Scientist: The target is a MerR family transcriptional regulator from the Terrabacteria group, possibly just one domain of it. The site is a helical surface mixing hydrophobic and charged side chains.

The target sequence is: MPVNITTIAKEFAITEEELIRKSLRAFLLEQLHLFDAERKARCAKFSVKDLWEMEQLFVEGKVEEEEMLEDFQTVDYLTARVKRVETMLEEV

Our starting minibinder, 85 residues long, is: GINLFLLVFGKARDVREAALKEYAFAGKIPDEELYEIAKKTRKQVMEKYKEKRKAVIASGSDKLKKELADEMMKDFKEKLDKALN

Folding the sequences together gives this model.
């Protein structure tokens, strides 16, 4: 017997709609944690906590643009991905 | 004075977010692919204008910084649109 939305919903006595919503939430939470963990790891490379602190390193002249550009772009990307996933979670 | 790197980066973020609404949220391209294309394109634009940025920073002119940032963003948007179409 294949496992599908219908059989799982019946097993746990919930609607298919509720199962879908719970599954989407679980997936989004996993993505959030993965993006956030990588963002933090990249920030830790420069002993900073987030994108704003990373920006201050450049403003203060503590790093050169070329030293940090790749990681800075990645942290900006991950910051945007985290925010988008948080927005999606508010709508699920 | 205005920090040119942060001005350019902030404007580039705005262009990327606009592209997300036009292409990715509409289902035309996966979010991840759009972010990667935007990252590569921004890198190309930053390299293209490296010497001009150095000169404008040395000038200390906020007016020249704003003008260069606008020029770079026009180039970034043009290249990004071509890559996404």
């Amino acid at each position: 017997m294949p496992v599908n939305i219908t059989t799982i919903a019946k097993e746990f006595a919930i609607t298919e709609e509720e199962l879908i919503r719970k599954s989407l939430r679980a997936f989004l939470l996993e993505q959030l944690h993965l993006f956030d963990a990588e963002r933090k790891a990249r920030c830790a490379k420069f002993s900073v906590k987030d994108l704003w602190e990373m920006e201050q390193l450049f403003v203060e002249g503590k790093v050169e643009e070329e030293e940090m550009l790749e990681d800075f772009q990645t942290v900006d990307y991950l910051t945007a991905r985290v925010k988008r996933v948080e927005t999606m979670l508010e709508e699920v | 004075g205005i920090n040119l790197f942060l001005l350019v980066f902030g404007k580039a973020r705005d262009v990327r977010e606009a592209a997300l609404k036009e292409y990715a949220f509409a289902g035309k391209i996966p979010d991840e692919e759009l972010y990667e294309i935007a990252k590569k394109t921004r890198k190309q634009v930053m390299e293209k204008y490296k010497e001009k940025r150095k000169a404008v920073i040395a000038s200390g002119s906020d007016k020249l910084k704003k003008e260069l940032a606008d020029e770079m963003m026009k180039d970034f948007k043009e290249k990004l649109d071509k890559a996404l179409n």

Colleague: All the structures and binding effects we discuss are computed predictions, with no laboratory measurement behind them.

Scientist: The first round replaces a residue in the binder's helix 1, E to D at position 17. What happens?

Colleague: The replacement is predicted to be neutral, so the start remains the running best. E17 only grazes target A80, and the shorter aspartate has no steady partner, suggesting that this contact matters little.

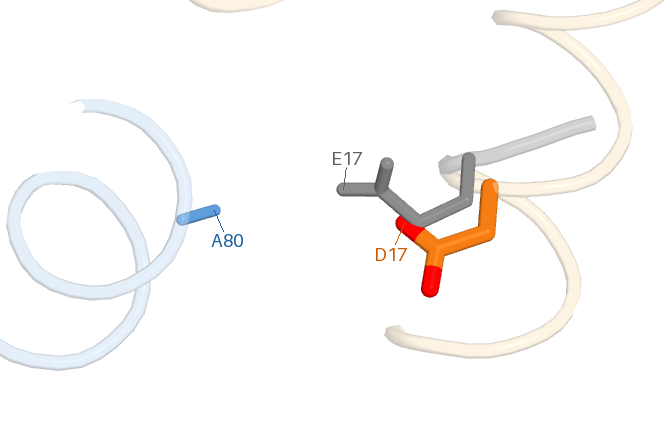
E to D at position 17 is shown near target A80, with the old side chain gray, the new one orange and target residues blue. Dashes in these pictures mark polar contacts in a single prediction; a bond that most other predictions lack is treated as absent in the text.

Scientist: What about Y to F at position 35 and R to M at position 42, both in helix 2?

Colleague: That pair ranks far better and becomes the running best. Without its hydroxyl, the ring at 35 shifts from target Y77, A80 and R81 to Q73, T74 and Y77. M42 lies against target Q73, as the arginine did. Binder D31 gains packing and a hydrogen bond with target Y77, and binder R13 settles against target D76. Less polar side chains may fit this patch more closely, though neither replacement can take sole credit.

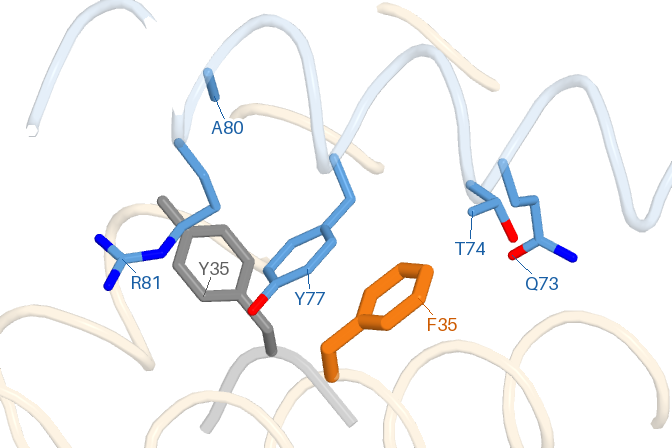
Y to F at position 35 is shown with target Q73, T74, Y77, A80 and R81.

Scientist: And K to V at position 39 with R to H at position 53, in the same helix?

Colleague: It underperforms badly in silico and is dropped. Binder K39 and R53 form salt bridges with target E70 and E65, respectively. Valine keeps only the packing against target Q73, and histidine hardly reaches E65. Binder R13 also loses its bridge to target E55, so lost charge pairing is a plausible cause.

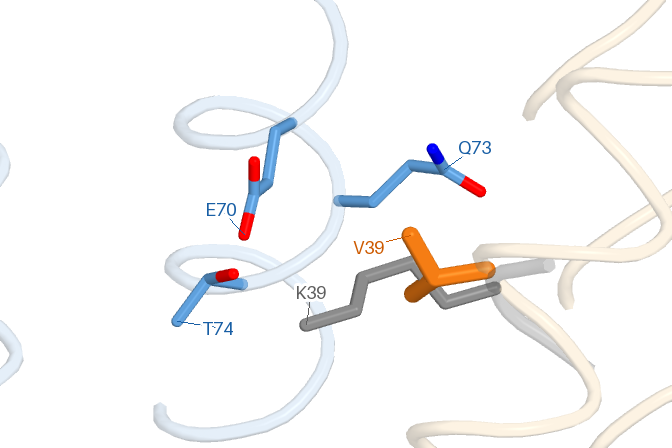
K to V at position 39 is shown with target E70, Q73 and T74.

Scientist: How does F to T at position 9, in helix 1, fare with R to N at position 53?

Colleague: Far worse than the running best in the ranking. F9 rests on target L69, F72 and Q73, while R53 pairs with target E65. The variant cannot be placed on the target with confidence, so what its new side chains do is unknown.

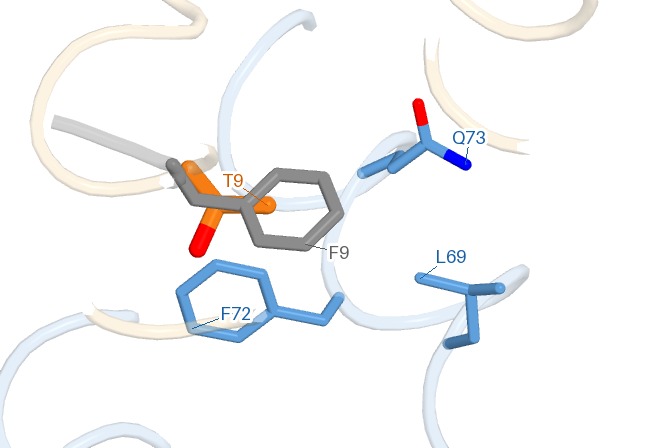
F to T at position 9 is overlaid on the earlier design's pose, with target L69, F72 and Q73.

Scientist: What does I to V at position 57, in helix 2, do?

Colleague: It ranks about the same and is not kept. Isoleucine just brushes target E65, and valine, one carbon smaller, makes no lasting contact. The position seems peripheral.

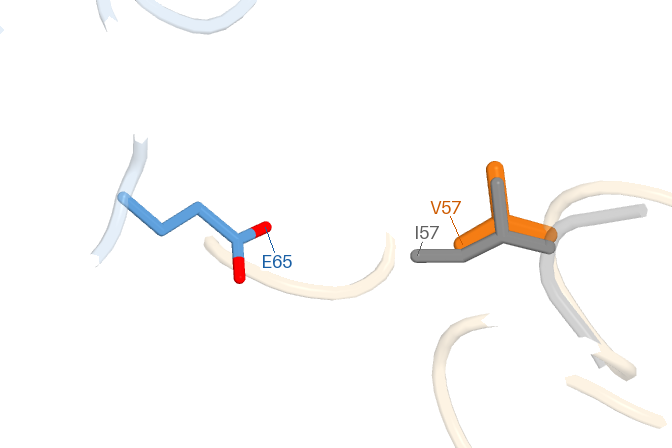
I to V at position 57 is shown with target E65.

Scientist: Suppose helix 2 takes D to E at position 31, F to L at position 35 and M to F at position 46?

Colleague: Together they are predicted to be neutral, and the running best stands. E31 keeps the hydrogen bond to target Y77 and the salt bridge to R81. L35 holds target Y77 but gives up Q73 and T74, whereas F46 lies against target E65 and L69, where methionine only skimmed E65. Gains and losses may cancel.

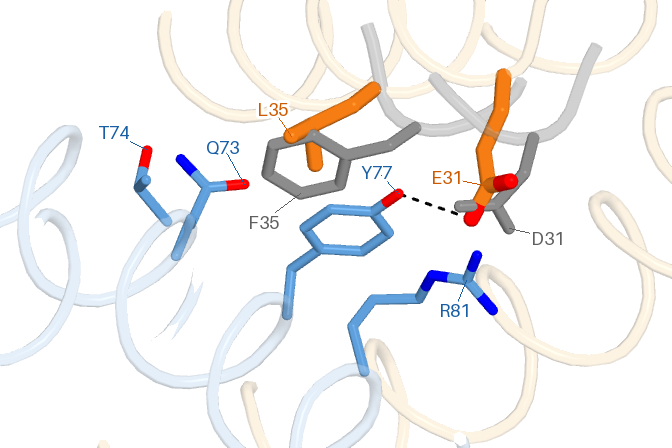
D to E at position 31 and F to L at position 35 are shown with target Q73, T74, Y77 and R81.

Scientist: And D to E at position 31 by itself?

Colleague: It outperforms the running best in silico and is carried forward. Glutamate preserves the contacts with target Y77 and R81 and adds a salt bridge to target R84, probably because its extra methylene extends the charge's reach. That suggests the other two replacements in the previous round together offset a benefit.

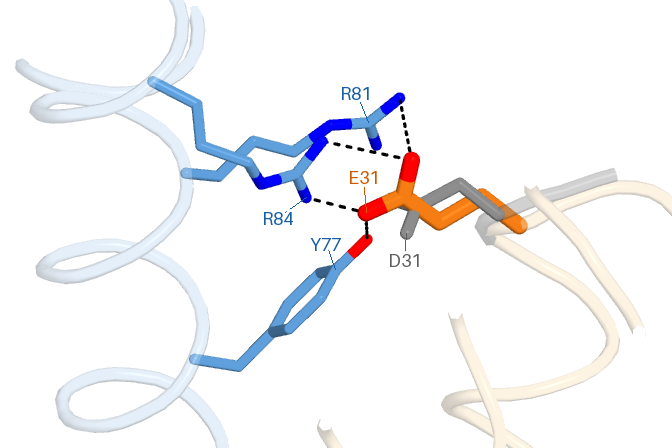
D to E at position 31 is shown with target Y77, R81 and R84.

Scientist: What comes of N to H at position 3, in a loop, with L to K at position 64, in helix 3?

Colleague: The ranking hardly moves, so neither is kept. H3 sits more fully against target F58 and V59 than asparagine does, but binder F5 loses target L69. Position 64 has no steady target contact with either side chain.

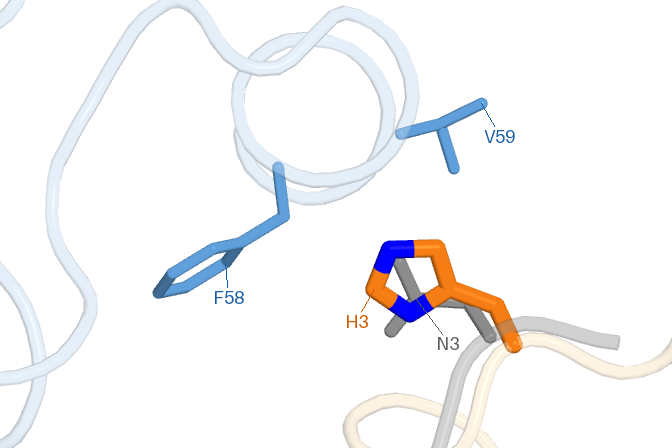
N to H at position 3 is shown with target F58 and V59.

Scientist: How about N to G at position 3?

Colleague: That is predicted to be deleterious, so N3 stays. Glycine loses the light touch on target F58 and V59. So faint a contact may not explain the drop, and extra loop flexibility could contribute.

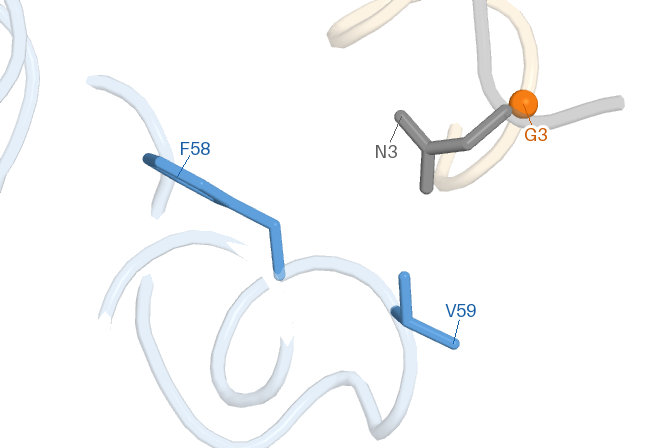
N to G at position 3 is shown with target F58 and V59.

Scientist: This round has F to Q at position 9 and L to I at position 20 in helix 1, plus K to E at position 66 in helix 3. How does it rank?

Colleague: It ranks better, and all three enter the running best. Q9 keeps target F72 but lets go of L69 and Q73. I20 grazes target Y77, as leucine did, and now R84 too, while binder position 66 has no steady partner before or after. Binder L6 gains packing against target F58. These contacts do not clearly explain the improvement, and no replacement is isolated.

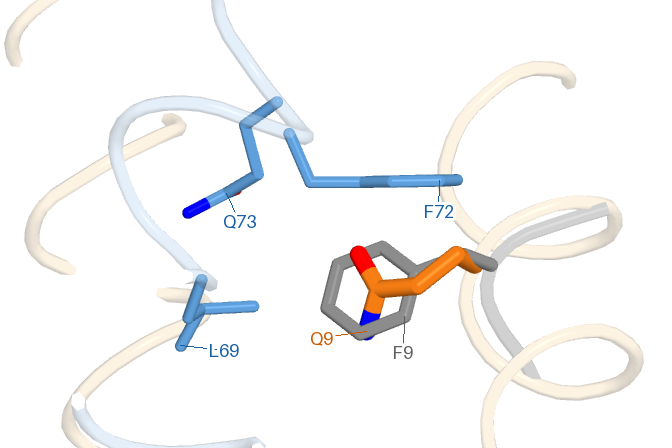
F to Q at position 9 is shown with target L69, F72 and Q73.

Scientist: What about L to N at position 6, in helix 1, with F to Y at position 35 and M to S at position 46?

Colleague: The set is predicted to be strongly deleterious and is discarded. L6 contacts target E55, F58 and F72, but asparagine retains only E55. S46 trades methionine's packing against target L69 for a hydrogen bond to E65. Y35 stays on target Y77 and hydrogen bonds to T74 and the backbone of Q73 and T74. The new polar bonds apparently cannot repay the lost hydrophobic packing, perhaps because polar groups must shed water to form them.

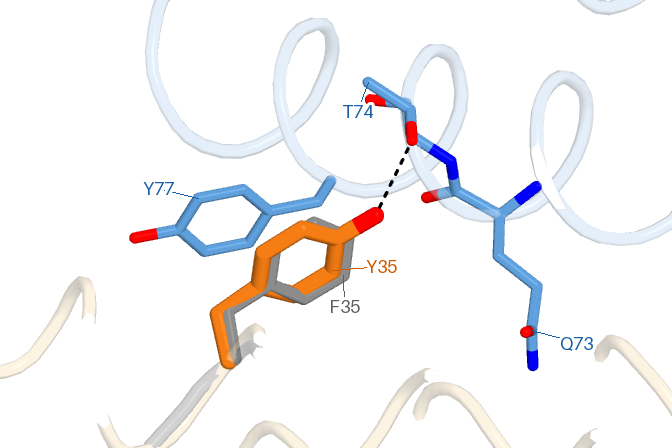
F to Y at position 35 is shown with target Q73, T74 and Y77.

Scientist: And F to R at position 5 and Q to S at position 9, in helix 1, with K to Y at position 39?

Colleague: This variant ranks far worse, leaving the running best unchanged. F5 spans target F58, E65, L69 and F72, whereas arginine gains a salt bridge to E65 but abandons L69 and F72. S9 still meets target F72. Y39 swaps the bridge to target E70 for contacts with T74 and Y77, and binder E31 loses its hydrogen bond to that tyrosine. Uncovering the hydrophobic patch is one likely cost.

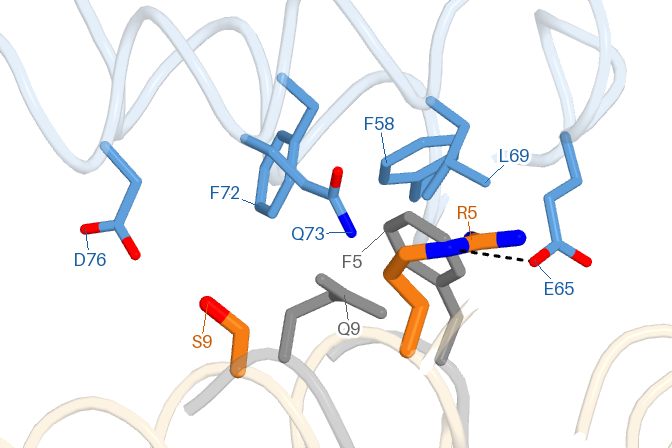
F to R at position 5 and Q to S at position 9 are shown with target F58, E65, L69, F72, Q73 and D76.

Scientist: In helix 2, what follows from A to V at position 38, K to R at position 39 and M to W at position 42?

Colleague: The combination is predicted to be neutral and is not adopted. V38 grazes target Q73 just as alanine does, R39 preserves the salt bridge to target E70, and W42 leans on Q73 like methionine. The added bulk finds no new partners, which may be why little changes.

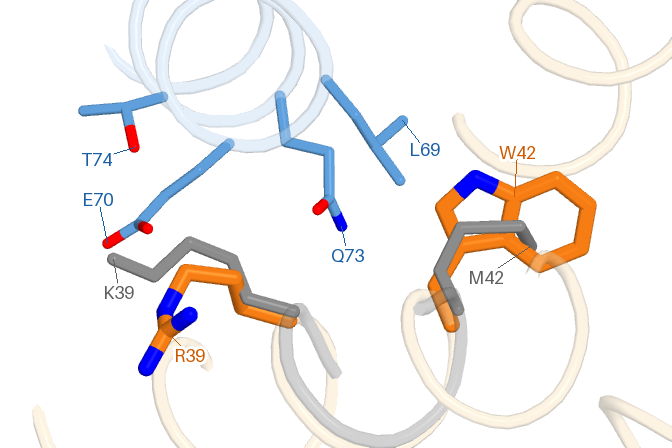
K to R at position 39 and M to W at position 42 are shown with target L69, E70, Q73 and T74.

Scientist: Along that helix, what about E to H at position 32, K to E at position 43 and R to D at position 53?

Colleague: They underperform in silico and are left behind. H32 loses the salt bridge to target R81, and D53 puts a negative charge beside target E65, where arginine supplied a positive one. E43 packs more fully against target L69 than lysine and hydrogen bonds to Q73, seemingly too little to compensate.

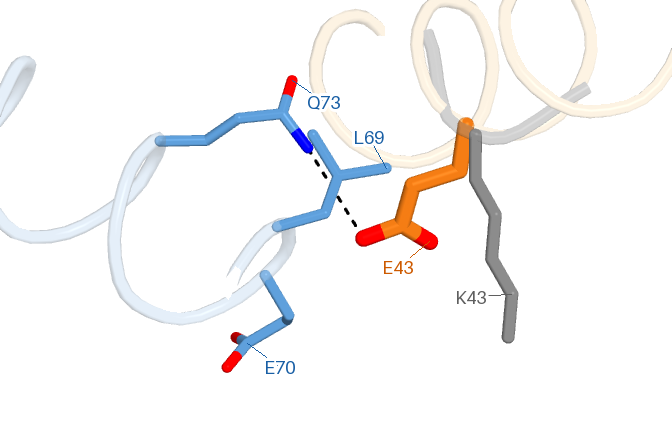
K to E at position 43 is shown with target L69, E70 and Q73.

Scientist: What does M to E at position 46 do alone?

Colleague: It ranks far worse, so methionine stays. M46 nestles against target L69, while glutamate loses that contact and sits near the like charge of target E65. Binder L6 also loses target F58, and binder K39 loses target Q73. Repulsion and lost packing probably both count, with effects spreading along the interface.

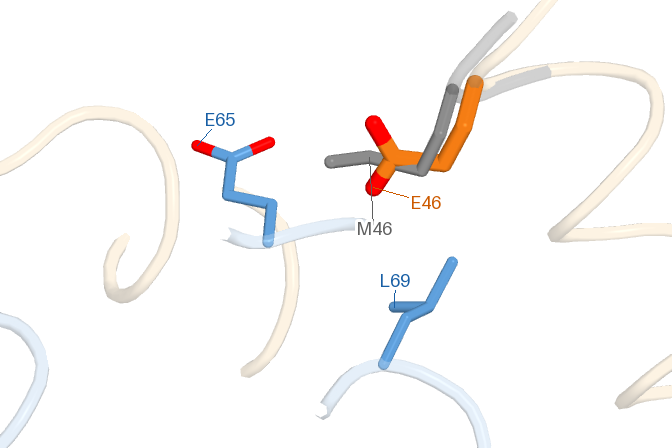
M to E at position 46 is shown with target E65 and L69.

Scientist: How do E to F at position 32, F to Y at position 35 and R to W at position 53 fare?

Colleague: They underperform by a wide margin in silico, and none is kept. The salt bridges from binder 32 and 53 to target R81 and E65 vanish, leaving F32 skimming target Y77 and W53 skimming E65. Y35 again hydrogen bonds to target T74, replacing phenylalanine's packing there. The lost bridges are a plausible cause, although the tyrosine may share the blame.

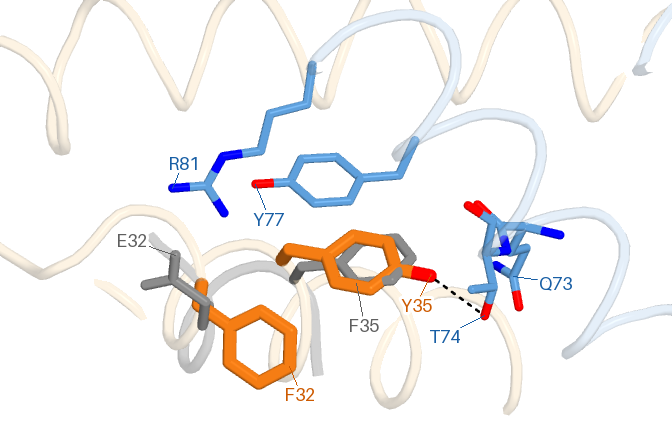
F to Y at position 35 and E to F at position 32 are shown with target Q73, T74, Y77 and R81.

Scientist: And R to V at position 16, in helix 1?

Colleague: That replacement is predicted to be deleterious and is set aside. R16 forms a salt bridge with target D76 and lies against Y77, while valine holds neither. Binder L6 and F25 also lose target F58 and R84, respectively. Both length and positive charge seem useful here.

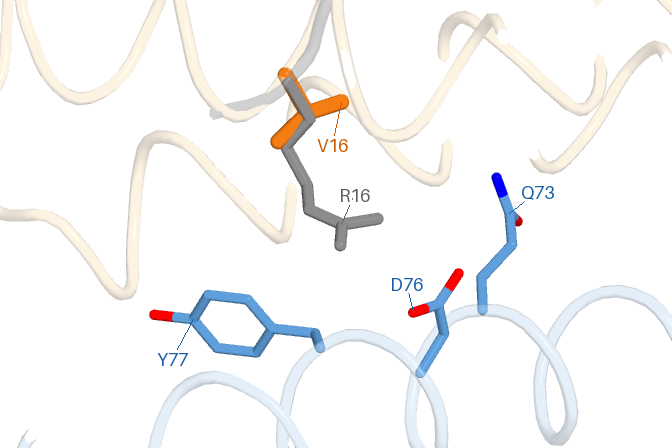
R to V at position 16 is shown with target Q73, D76 and Y77.

Scientist: Which design is best overall?

Colleague: The running best from round ten, which ranks far better than the start and has a confidently predicted interface. It carries F to Q at position 9, L to I at position 20, D to E at position 31, Y to F at position 35, R to M at position 42 and K to E at position 66.

Its sequence is: GINLFLLVQGKARDVREAAIKEYAFAGKIPEEELFEIAKKTMKQVMEKYKEKRKAVIASGSDKLKEELADEMMKDFKEKLDKALN

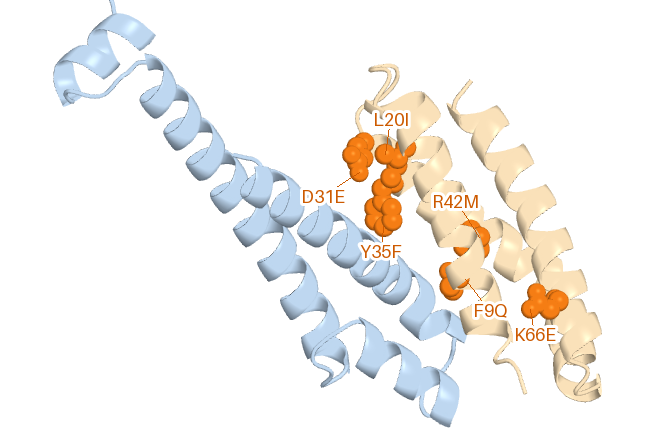
The whole final complex is shown with the target pale blue, the binder pale orange and side chains that differ from the start as orange spheres.

Scientist: So what does this target want from a binder?

Colleague: The predictions favor hydrophobic side chains at binder positions 5, 6 and 46, covering target F58, L69 and F72, with F35 and M42 against the target surface around Q73. Position 9 need not be aromatic. They also favor long, complementary charges: binder R13 and R16 at target D76, K39 at target E70, R53 at target E65, E32 at target R81, and E31 reaching target R81 and R84. Single replacements support R16, E31 and M46, while the rest relies on contacts or grouped replacements.

The predictions argue against acidic side chains near target E65, glycine at binder position 3, and giving up hydrophobic coverage at 5, 6 or 46 for polar contacts. Every variant that removes R53 or restores Y35 also ranks worse, though always alongside other replacements, so arginine and phenylalanine remain the favored choices there.